Fitting a nanobody to a response regulator domain

The site on this target, a response regulatory domain-containing protein from unclassified Candidatus Aminicenantes, posed a problem of mixed chemistry. A helix and neighbouring loops placed hydrophobic side chains beside charged ones, so a binder had to cover the former without stripping water from the latter and leaving them unpaired.

Target sequence: MWPRTTFQPEKQVASSLSGKGWKILVVEDEAIIAMDIQSILNKIGFAQAEVVHTGEESIQKVASGRPHLVLMDIKLKGKLDGIQAAQEIFHQYNVPVIYITAFGDEGTLKRANGTARYGFITKPFEETDLQSTIQNALHKAYI

Starting nanobody sequence: QVQLQESGGGLVQAGGSLRLSCAASGNTSSVLVMGWYRQAPGKEREFVAAINLVGITNYADSVKGRFTISRDNAKNTVYLQMNSLKPEDTAVYYCASRFGAYWGQGTQVTVSS

Predicted structure:
């Protein structure tokens, strides 16, 4: 009989995912909303996130900046909406995307169904909601 | 559960100045960013300026160099100093916070030529 197993407790350190070394891109076309998101990210321990304002810019910034995670507003002005941009980002670069939605956007969320594997969050949201959603996404994608 | 109250609007001649205030009350611990939008008759509401808790600001291009936003965290109040006013600055100015979930009633600014 081979004693093959050393049981290790599953690592459960939420603070090990907080901010250090993670690069987050925010895609949001409303300035106050983008600033709110950046402020919450700073409070929960992430470095100042970069912000772009269109789906097209997000694809280019992912290509050059190589973020670990994208926070994507589903509704964006411009030619690409947030779902189309997220599909391209995931297909081309395999970067996880968390969707940011407005209250009452159920029909839009249905379009995102297959690409929402890393989660979504509804505005307005609290620090703890964003922290949990990011931690789950990073864990699923990288751990 | 946050109330925003604007003040300081009025009538001013072109080239003049006004200072707007927005005081937040209620559950102000949830208010990280405060800012200003404006809406002229028949036009869409447009962003003017915003400021966060540590003093980082953002301005619309149309007001850069003329408007200054500042914040007194002890009073939960933001200020918009508007200099070199032009007739096209005429609008109702709204204070906003928290992802645009909270808005003031608006204060009229009228700039006469």
């Amino acid at each position: 009989m081979w004693p093959r197993t050393t049981f290790q407790p599953e690592k459960q350190v939420a603070s090990s995912l907080s901010g250090k070394g993670w690069k987050i891109l925010v895609v949001e076309d409303e300035a106050i909303i983008a600033m709110d998101i950046q402020s919450i990210l700073n409070k929960i321990g992430f470095a100042q996130a970069e912000v772009v304002h269109t789906g097209e810019e997000s694809i280019q910034k992912v290509a050059s900046g190589r973020p670990h995670l994208v926070l994507m507003d589903i509704k964006l002005k411009g030619k690409l909406d947030g779902i189309q941009a997220a599909q391209e980002i995931f297909h081309q670069y395999n970067v996880p995307v968390i969707y940011i939605t407005a209250f009452g956007d159920e029909g839009t969320l249905k379009r995102a169904n297959g690409t929402a594997r890393y989660g979504f969050i509804t505005k307005p949201f609290e620090e703890t909601d964003l922290q949990s959603t990011i931690q789950n996404a990073l864990h699923k994608a990288y751990i | 559960q946050v109330q925003l109250q604007e003040s300081g609007g009025g009538l001013v001649q072109a080239g003049g100045s006004l200072r707007l205030s927005c005081a937040a009350s209620g559950n102000t611990s949830s208010v990280l960013v405060m800012g200003w939008y404006r809406q002229a008759p028949g036009k869409e509401r447009e962003f003017v300026a915003a400021i966060n808790l540590v003093g980082i600001t953002n301005y619309a291009d149309s007001v850069k160099g003329r408007f200054t936003i500042s914040r007194d965290n002890a009073k939960n109040t933001v200020y918009l100093q508007m200099n070199s006013l032009k007739p096209e600055d005429t609008a109702v100015y709204y204070c906003a916070s928290r992802f645009g979930a909270y808005w003031g009633q608006g204060t009229q600014v009228t700039v006469s030529s």

Residues are numbered sequentially along each chain, not by an antibody scheme. All structures and outcomes here were computed, not measured.

At the start, the binder's Phe99, in CDR3, lay against target Ile33, Asp36, Ile40, Lys123, Pro124 and Phe125, with a backbone hydrogen bond to Asp36. Binder Arg98 formed a salt bridge with target Glu126. The binder's Leu32 and Val33 (CDR1), Ala50 (CDR2), and Tyr37 and Phe47 (framework) lined the target helix. Each candidate carried substitutions in the binder and was compared with the parent, the best design up to that point.

As a result of Ser30Arg/Val31Ile, predicted affinity rose. In CDR1, Ser30 had made no steady contact, whereas Arg30 reached target Glu126 to form a salt bridge. Position 31 had no lasting contact either way, and binder Asn58 newly met target Met35. The charge pair was the likeliest explanation, although neither substitution was tested alone. This candidate became the parent.

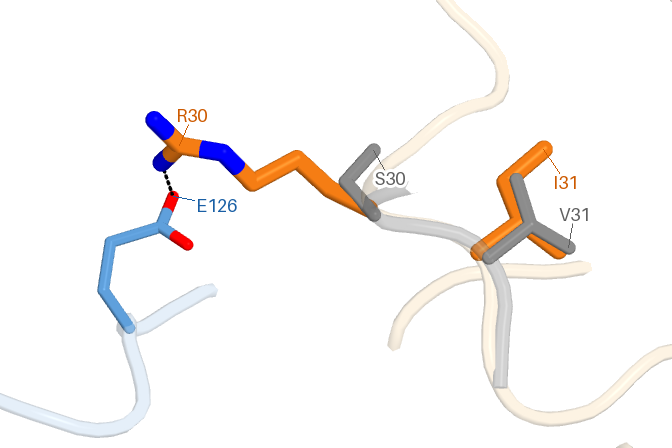
Ser30Arg/Val31Ile near target Glu126, with old side chains gray, new ones orange and target residues blue. Only one of the repeated predictions is pictured each time, with dashes for its possible hydrogen bonds; only those that persist from model to model count as bonds in the text.

For Arg30Asp/Phe99Trp, the predicted outcome was a large loss of affinity. Asp30 gave up the bridge to target Glu126, as expected when an acid replaces a base. Trp99 kept the phenylalanine's contacts and added target Ile37, while binder Arg98 left target Pro124 and binder Asn52 hydrogen-bonded to target Ser39. The lost bridge and the bulkier ring could both have contributed.

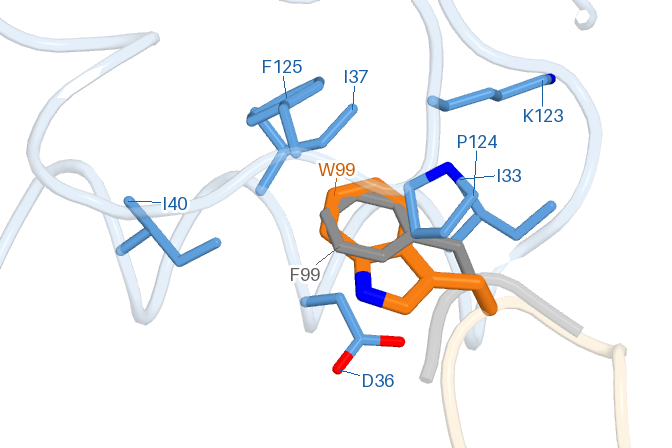
Phe99Trp among target Ile33, Asp36, Ile37, Ile40 and Phe125.

Modelled binding after Val54Gly/Gly100Val improved. Gly100, in CDR3, had only grazed target Ile32 and Ile33; valine packed against both, and binder Phe99 now reached target Ile37. Position 54, in CDR2, had no steady contact before or after. Better cover of the two isoleucines was the plausible cause, and both substitutions passed into the parent.

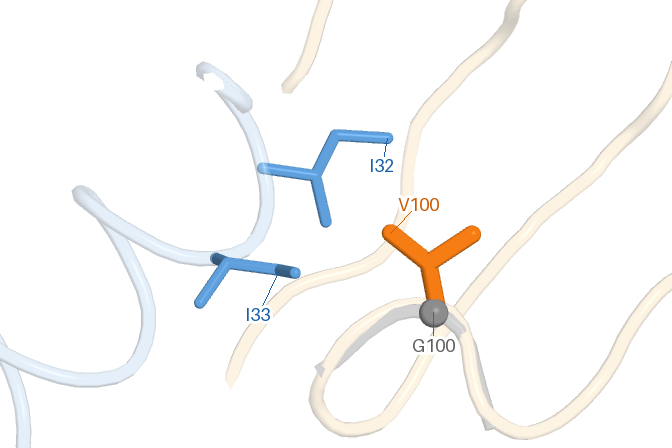
Gly100Val beside target Ile32 and Ile33.

With Val33Phe/Val100Gly, predicted affinity fell sharply. No reliable bound arrangement emerged, so there were no new contacts to read. Val33 had rested on target Met35 and Asp36, where a ring might not fit, and glycine removed the side chain covering target Ile32 and Ile33.

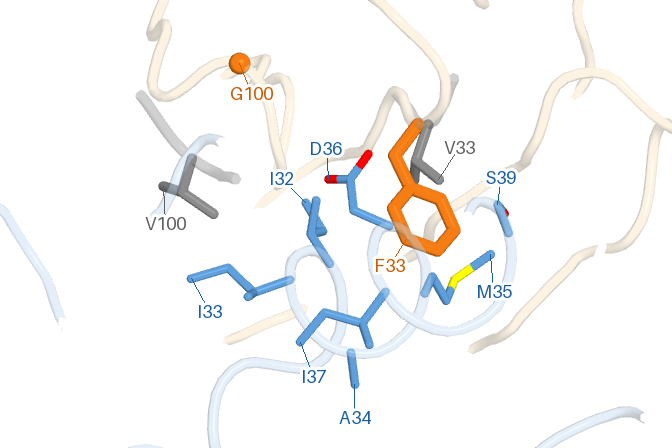
Val33Phe/Val100Gly laid onto the parent's pose, near target Ile32, Ile33, Met35 and Asp36.

For Phe99Pro, the prediction was a large loss of affinity. The binder could no longer be placed with confidence. Proline lacks both the reach of a phenyl ring and a backbone NH, and it constrains the loop, so it probably could not reproduce the hold between the target's helix and its Lys123 to Phe125 stretch.

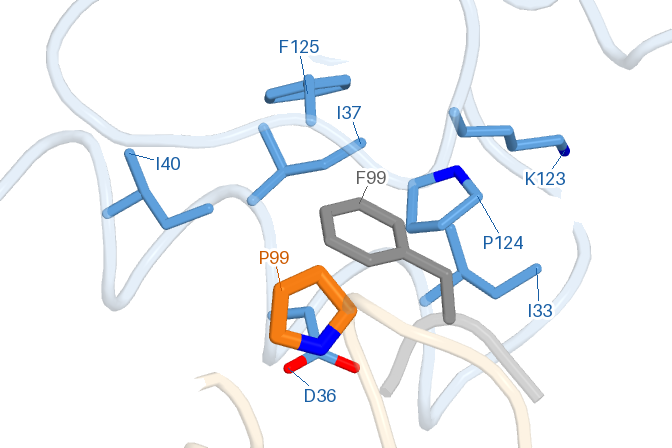
Phe99Pro laid onto the parent's pose, among target Ile33, Asp36, Ile40 and Phe125.

Computed binding after Ala50Tyr/Phe99Arg deteriorated greatly. The docking geometry was left uncertain. The small Ala50 had sat against target Met35, perhaps with no room for tyrosine, and arginine would bring a charge into the largely hydrophobic surroundings of Phe99. Either could have been responsible.

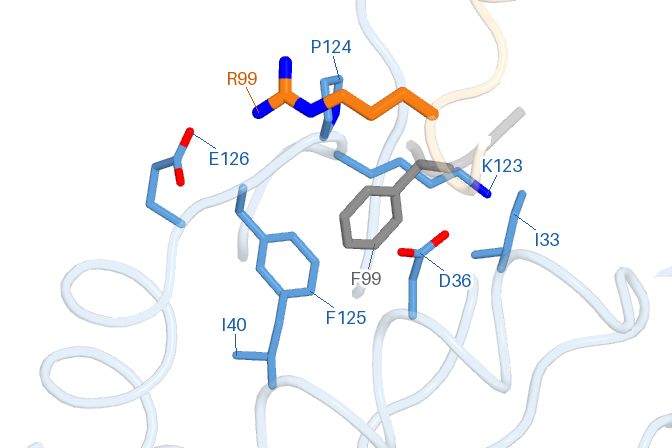
Phe99Arg laid onto the parent's pose, near target Ile33, Asp36, Lys123 and Phe125.

As a result of Val33Phe/Ala96Gly, much predicted affinity was lost. Again no dependable complex was modelled. Ala96, at the base of CDR3, had only brushed target Ile32, and glycine might have loosened the loop. Phe33 had now featured in two such results, though never alone.

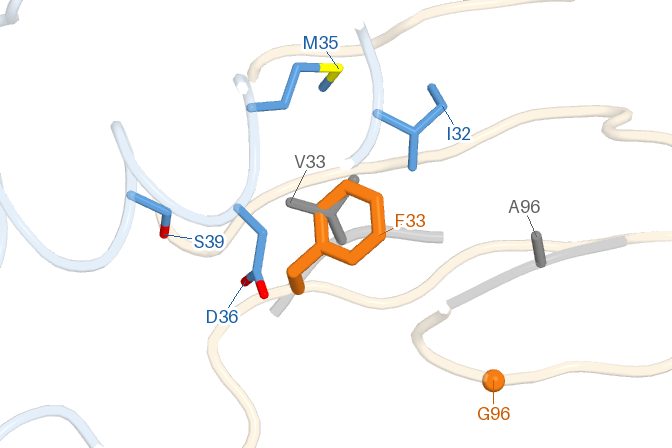
Val33Phe/Ala96Gly near target Ile32, Met35, Asp36 and Ser39.

For Val33Tyr, the predicted outcome was a steep drop in affinity. This single substitution was enough to leave the pose unresolved. Together with the phenylalanine candidates, it suggested that the space against target Met35 and Asp36 suited a compact side chain and could not hold an aromatic ring.

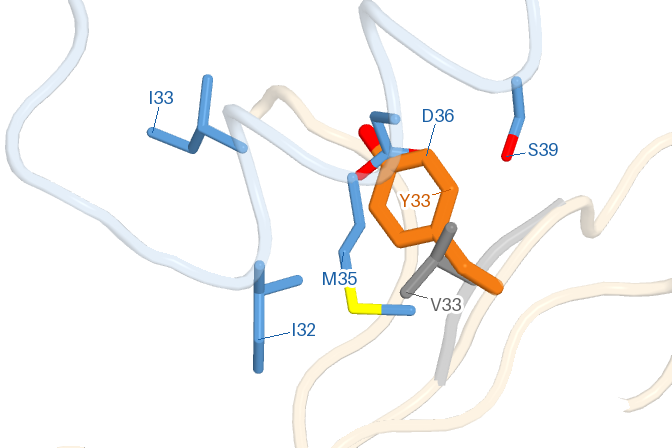
Val33Tyr laid onto the parent's pose, near target Ile32, Met35, Asp36 and Ser39.

Modelled binding after Ala96Asp/Phe99Tyr was far weaker. Asp96 sat near target Glu30, where the like charges would repel, and Tyr99 retained just a glancing contact with target Phe125. The interface rearranged: binder Arg98 paired with target Asp36, and binder Tyr37 lost its hydrogen bond to Glu30. The effects of the new acid and the added hydroxyl could not be separated.

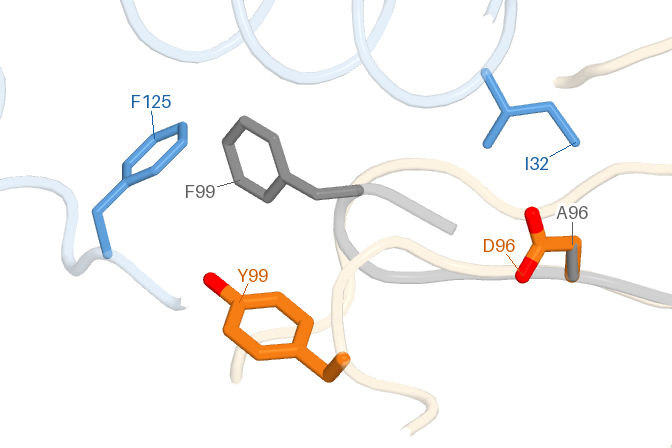
Ala96Asp/Phe99Tyr with the parent laid onto the new pose, showing target Ile32 and Phe125.

With Arg30Ser/Phe99Leu, predicted affinity dropped heavily. Ser30 could not bridge to target Glu126. Leu99 kept the backbone hydrogen bond and still touched target Asp36, Pro124 and Phe125, but lost Ile33, Ile37, Ile40 and Lys123. Leucine, though hydrophobic, apparently filled less of the space than the ring had.

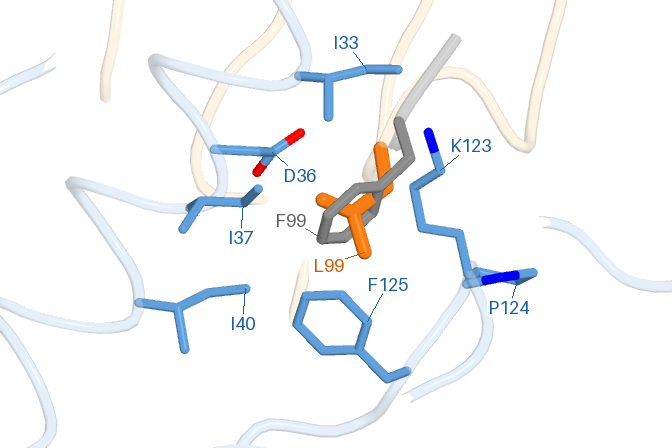
Phe99Leu among target Ile33, Asp36, Ile37, Ile40 and Phe125.

For Leu32Arg/Phe99Leu, a large loss of affinity was predicted. In CDR1, Leu32 had lain along target Ser39, Ile40 and Lys43; arginine kept only Ile40 and formed a salt bridge with target Asp36. Leu99 again missed the isoleucines that the ring had reached. The new charge pair evidently did not make up for the reduced packing.

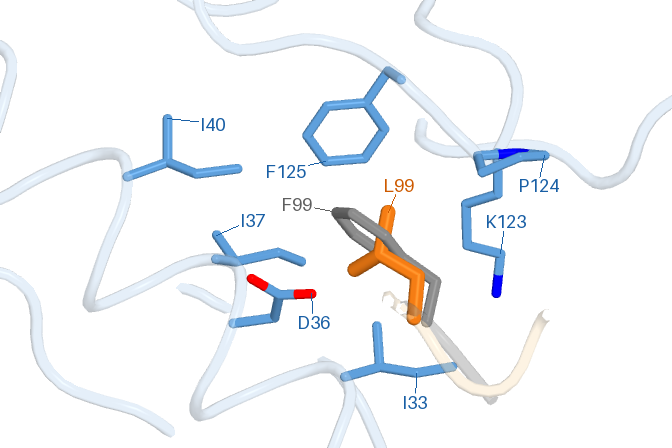
Phe99Leu, from the Leu32Arg/Phe99Leu candidate, near target Asp36, Ile40, Pro124 and Phe125.

Computed binding after Asn52Gly/Arg98Ser worsened markedly. Ser98 lost arginine's bridge to target Glu126 and its packing on Pro124, and merely skimmed Ile32 and Asp36. In CDR2, Asn52 had only lightly touched target Met35 and Ser39, and glycine still grazed Met35. Losing the arginine therefore seemed the larger factor.

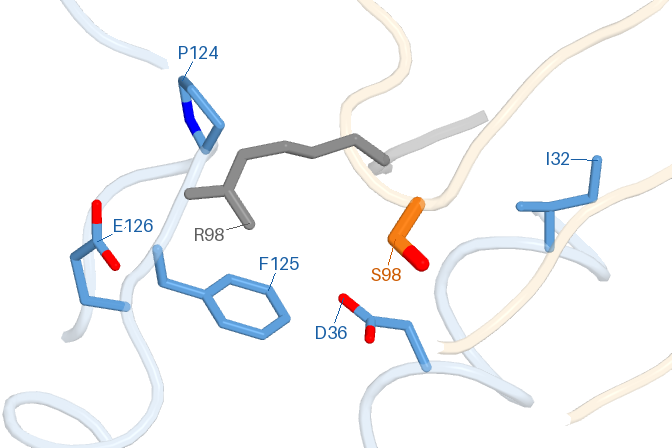
Arg98Ser with target Ile32, Asp36, Pro124 and Glu126.

As a result of Phe99Ile, predicted affinity was greatly reduced. No trustworthy pose remained. Isoleucine is hydrophobic but shorter and branched close to the backbone, so this isolated substitution suggested that position 99 depended on shape as well as on hydrophobicity.

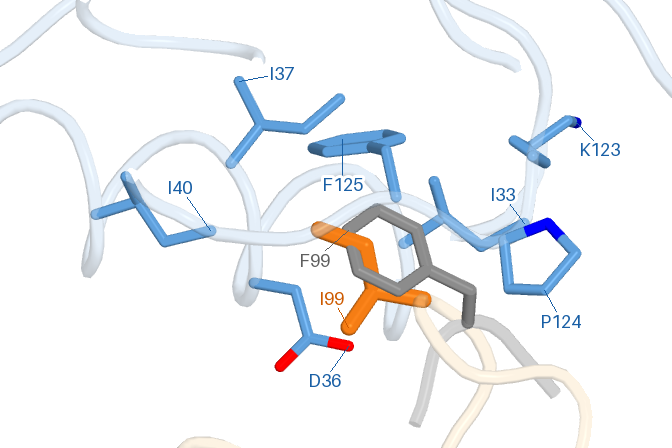
Phe99Ile among target Ile33, Ile37, Ile40 and Phe125.

For Gly35Asp/Ile56Gln, the predicted outcome was a severe loss of affinity. The model gave no convincing complex. Binder Gly35 had just brushed target Ile32, and binder Ile56, in CDR2, target Met35. Such light contacts explained little, although an acid forced against Ile32 might have been costly to bury.

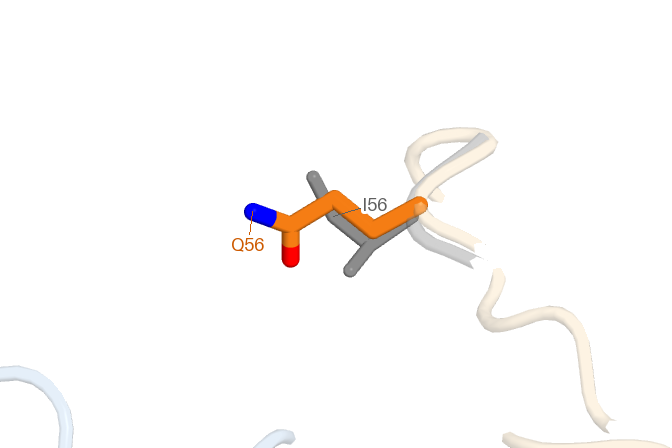
Ile56Gln laid onto the parent's pose, with no target residue close enough to draw.

Modelled binding after Asn52Leu deteriorated sharply. The binder's placement became uncertain, even though Asn52 had only skirted target Met35 and Ser39. The contacts did not account for so large an effect; leucine may have suited the polar Ser39 poorly or disturbed CDR2.

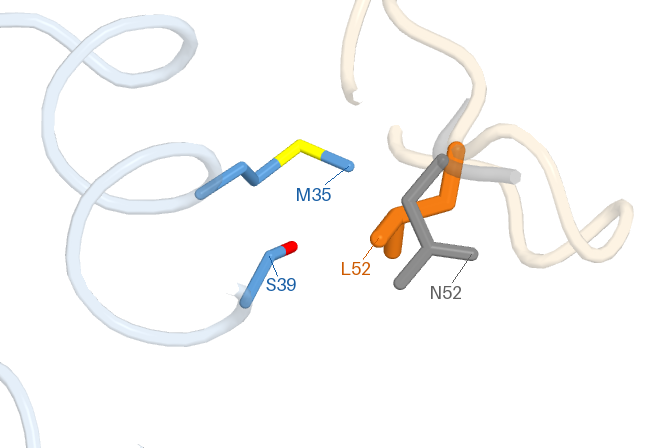
Asn52Leu beside target Met35 and Ser39.

With Asn58Pro/Phe99Gly, a great deal of predicted affinity was lost. Pro58, in CDR2, touched target Met35 as asparagine had. Gly99 kept the backbone hydrogen bond to target Asp36 but none of the ring's packing. Binder Asn52 and Ile56 settled onto Met35 while Ala50 left it. The emptied space at position 99 was the likelier cause.

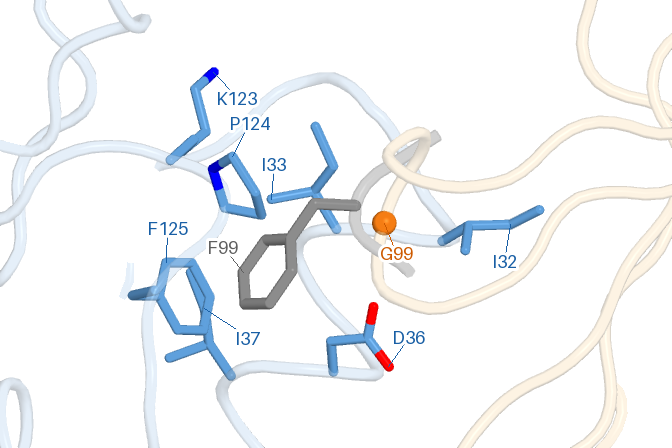
Phe99Gly among target Ile33, Asp36, Ile37 and Phe125.

For Val100Leu, the prediction was a gain of affinity. Leucine kept valine's contacts with target Ile32 and Ile33 and extended to Glu30, although binder Arg45 lost its salt bridge with that glutamate. The longer side chain probably covered the hydrophobic patch well enough to outweigh the loss. This candidate became the parent.

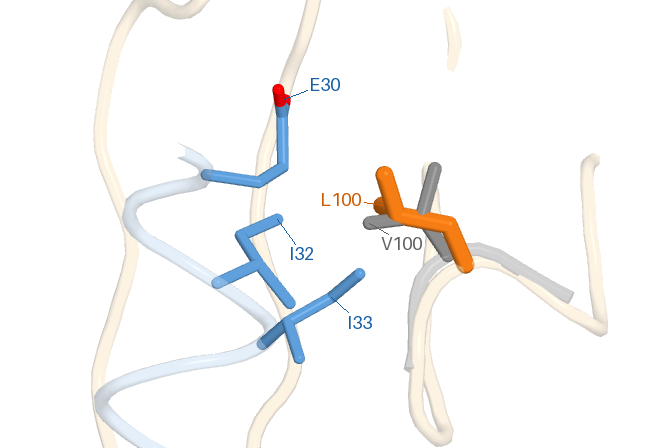
Val100Leu against target Glu30, Ile32 and Ile33.

Computed binding after Asn52Ser/Asn58Glu remained comparable. In this parent, Asn52 hydrogen-bonded to target Ser39; serine only grazed Ser39 and Met35. Glu58 lay on Met35 as asparagine had, and binder Val33 gained contact with target Ile32. These polar exchanges seemed to be tolerated or to cancel out, and the parent was kept.

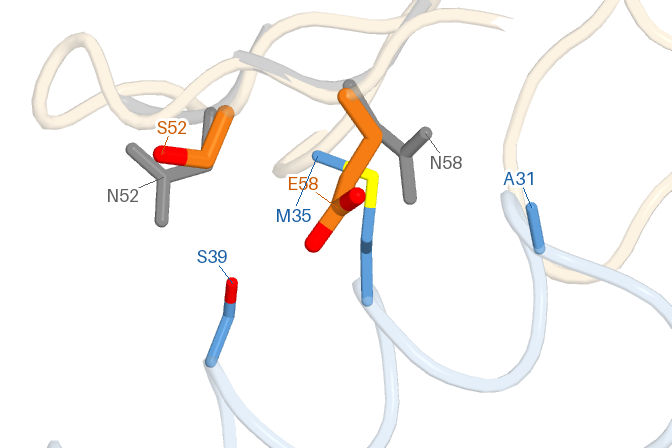
Asn52Ser/Asn58Glu near target Ala31, Met35 and Ser39.

The best design overall carried Ser30Arg/Val31Ile/Val54Gly/Gly100Leu. Its interface was modelled with confidence, and its predicted binding was far better than that of the starting nanobody.

Final nanobody sequence: QVQLQESGGGLVQAGGSLRLSCAASGNTSRILVMGWYRQAPGKEREFVAAINLGGITNYADSVKGRFTISRDNAKNTVYLQMNSLKPEDTAVYYCASRFLAYWGQGTQVTVSS

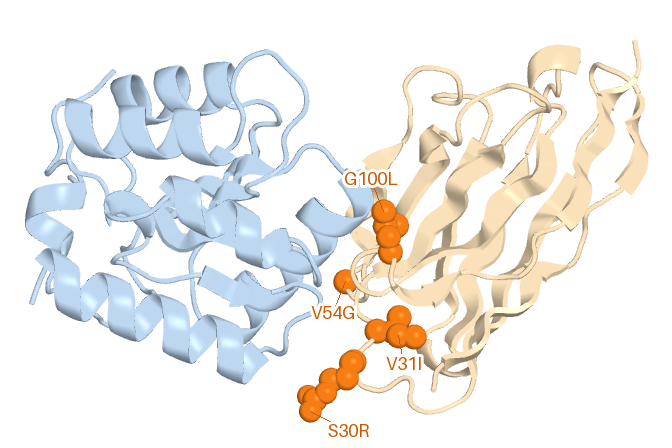
The whole final complex, with the target pale blue, the binder pale orange and side chains that differ from the start as orange spheres.

For this target, the predictions favor a hydrophobic centre flanked by polar partners. Binder position 99 was best served by phenylalanine, spanning target Ile33, Ile37, Ile40 and Phe125 while its backbone bonded to Asp36. Every candidate that replaced it fared far worse, though only proline and isoleucine were tried alone. Position 100 favored an aliphatic side chain over target Ile32 and Ile33, leucine more than valine. Binder Leu32, Tyr37, Phe47 and the compact Val33 and Ala50 completed the packing along the helix. At the edges, the predictions favor arginines at binder positions 30 and 98 facing target Glu126, Tyr37 bonded to target Glu30, and a small polar residue at 52 near target Ser39. They argue against aromatic rings at 33 and leucine at 52 and, less certainly because these came in paired substitutions, against bulk at 50 and acids at 30, 35 or 96.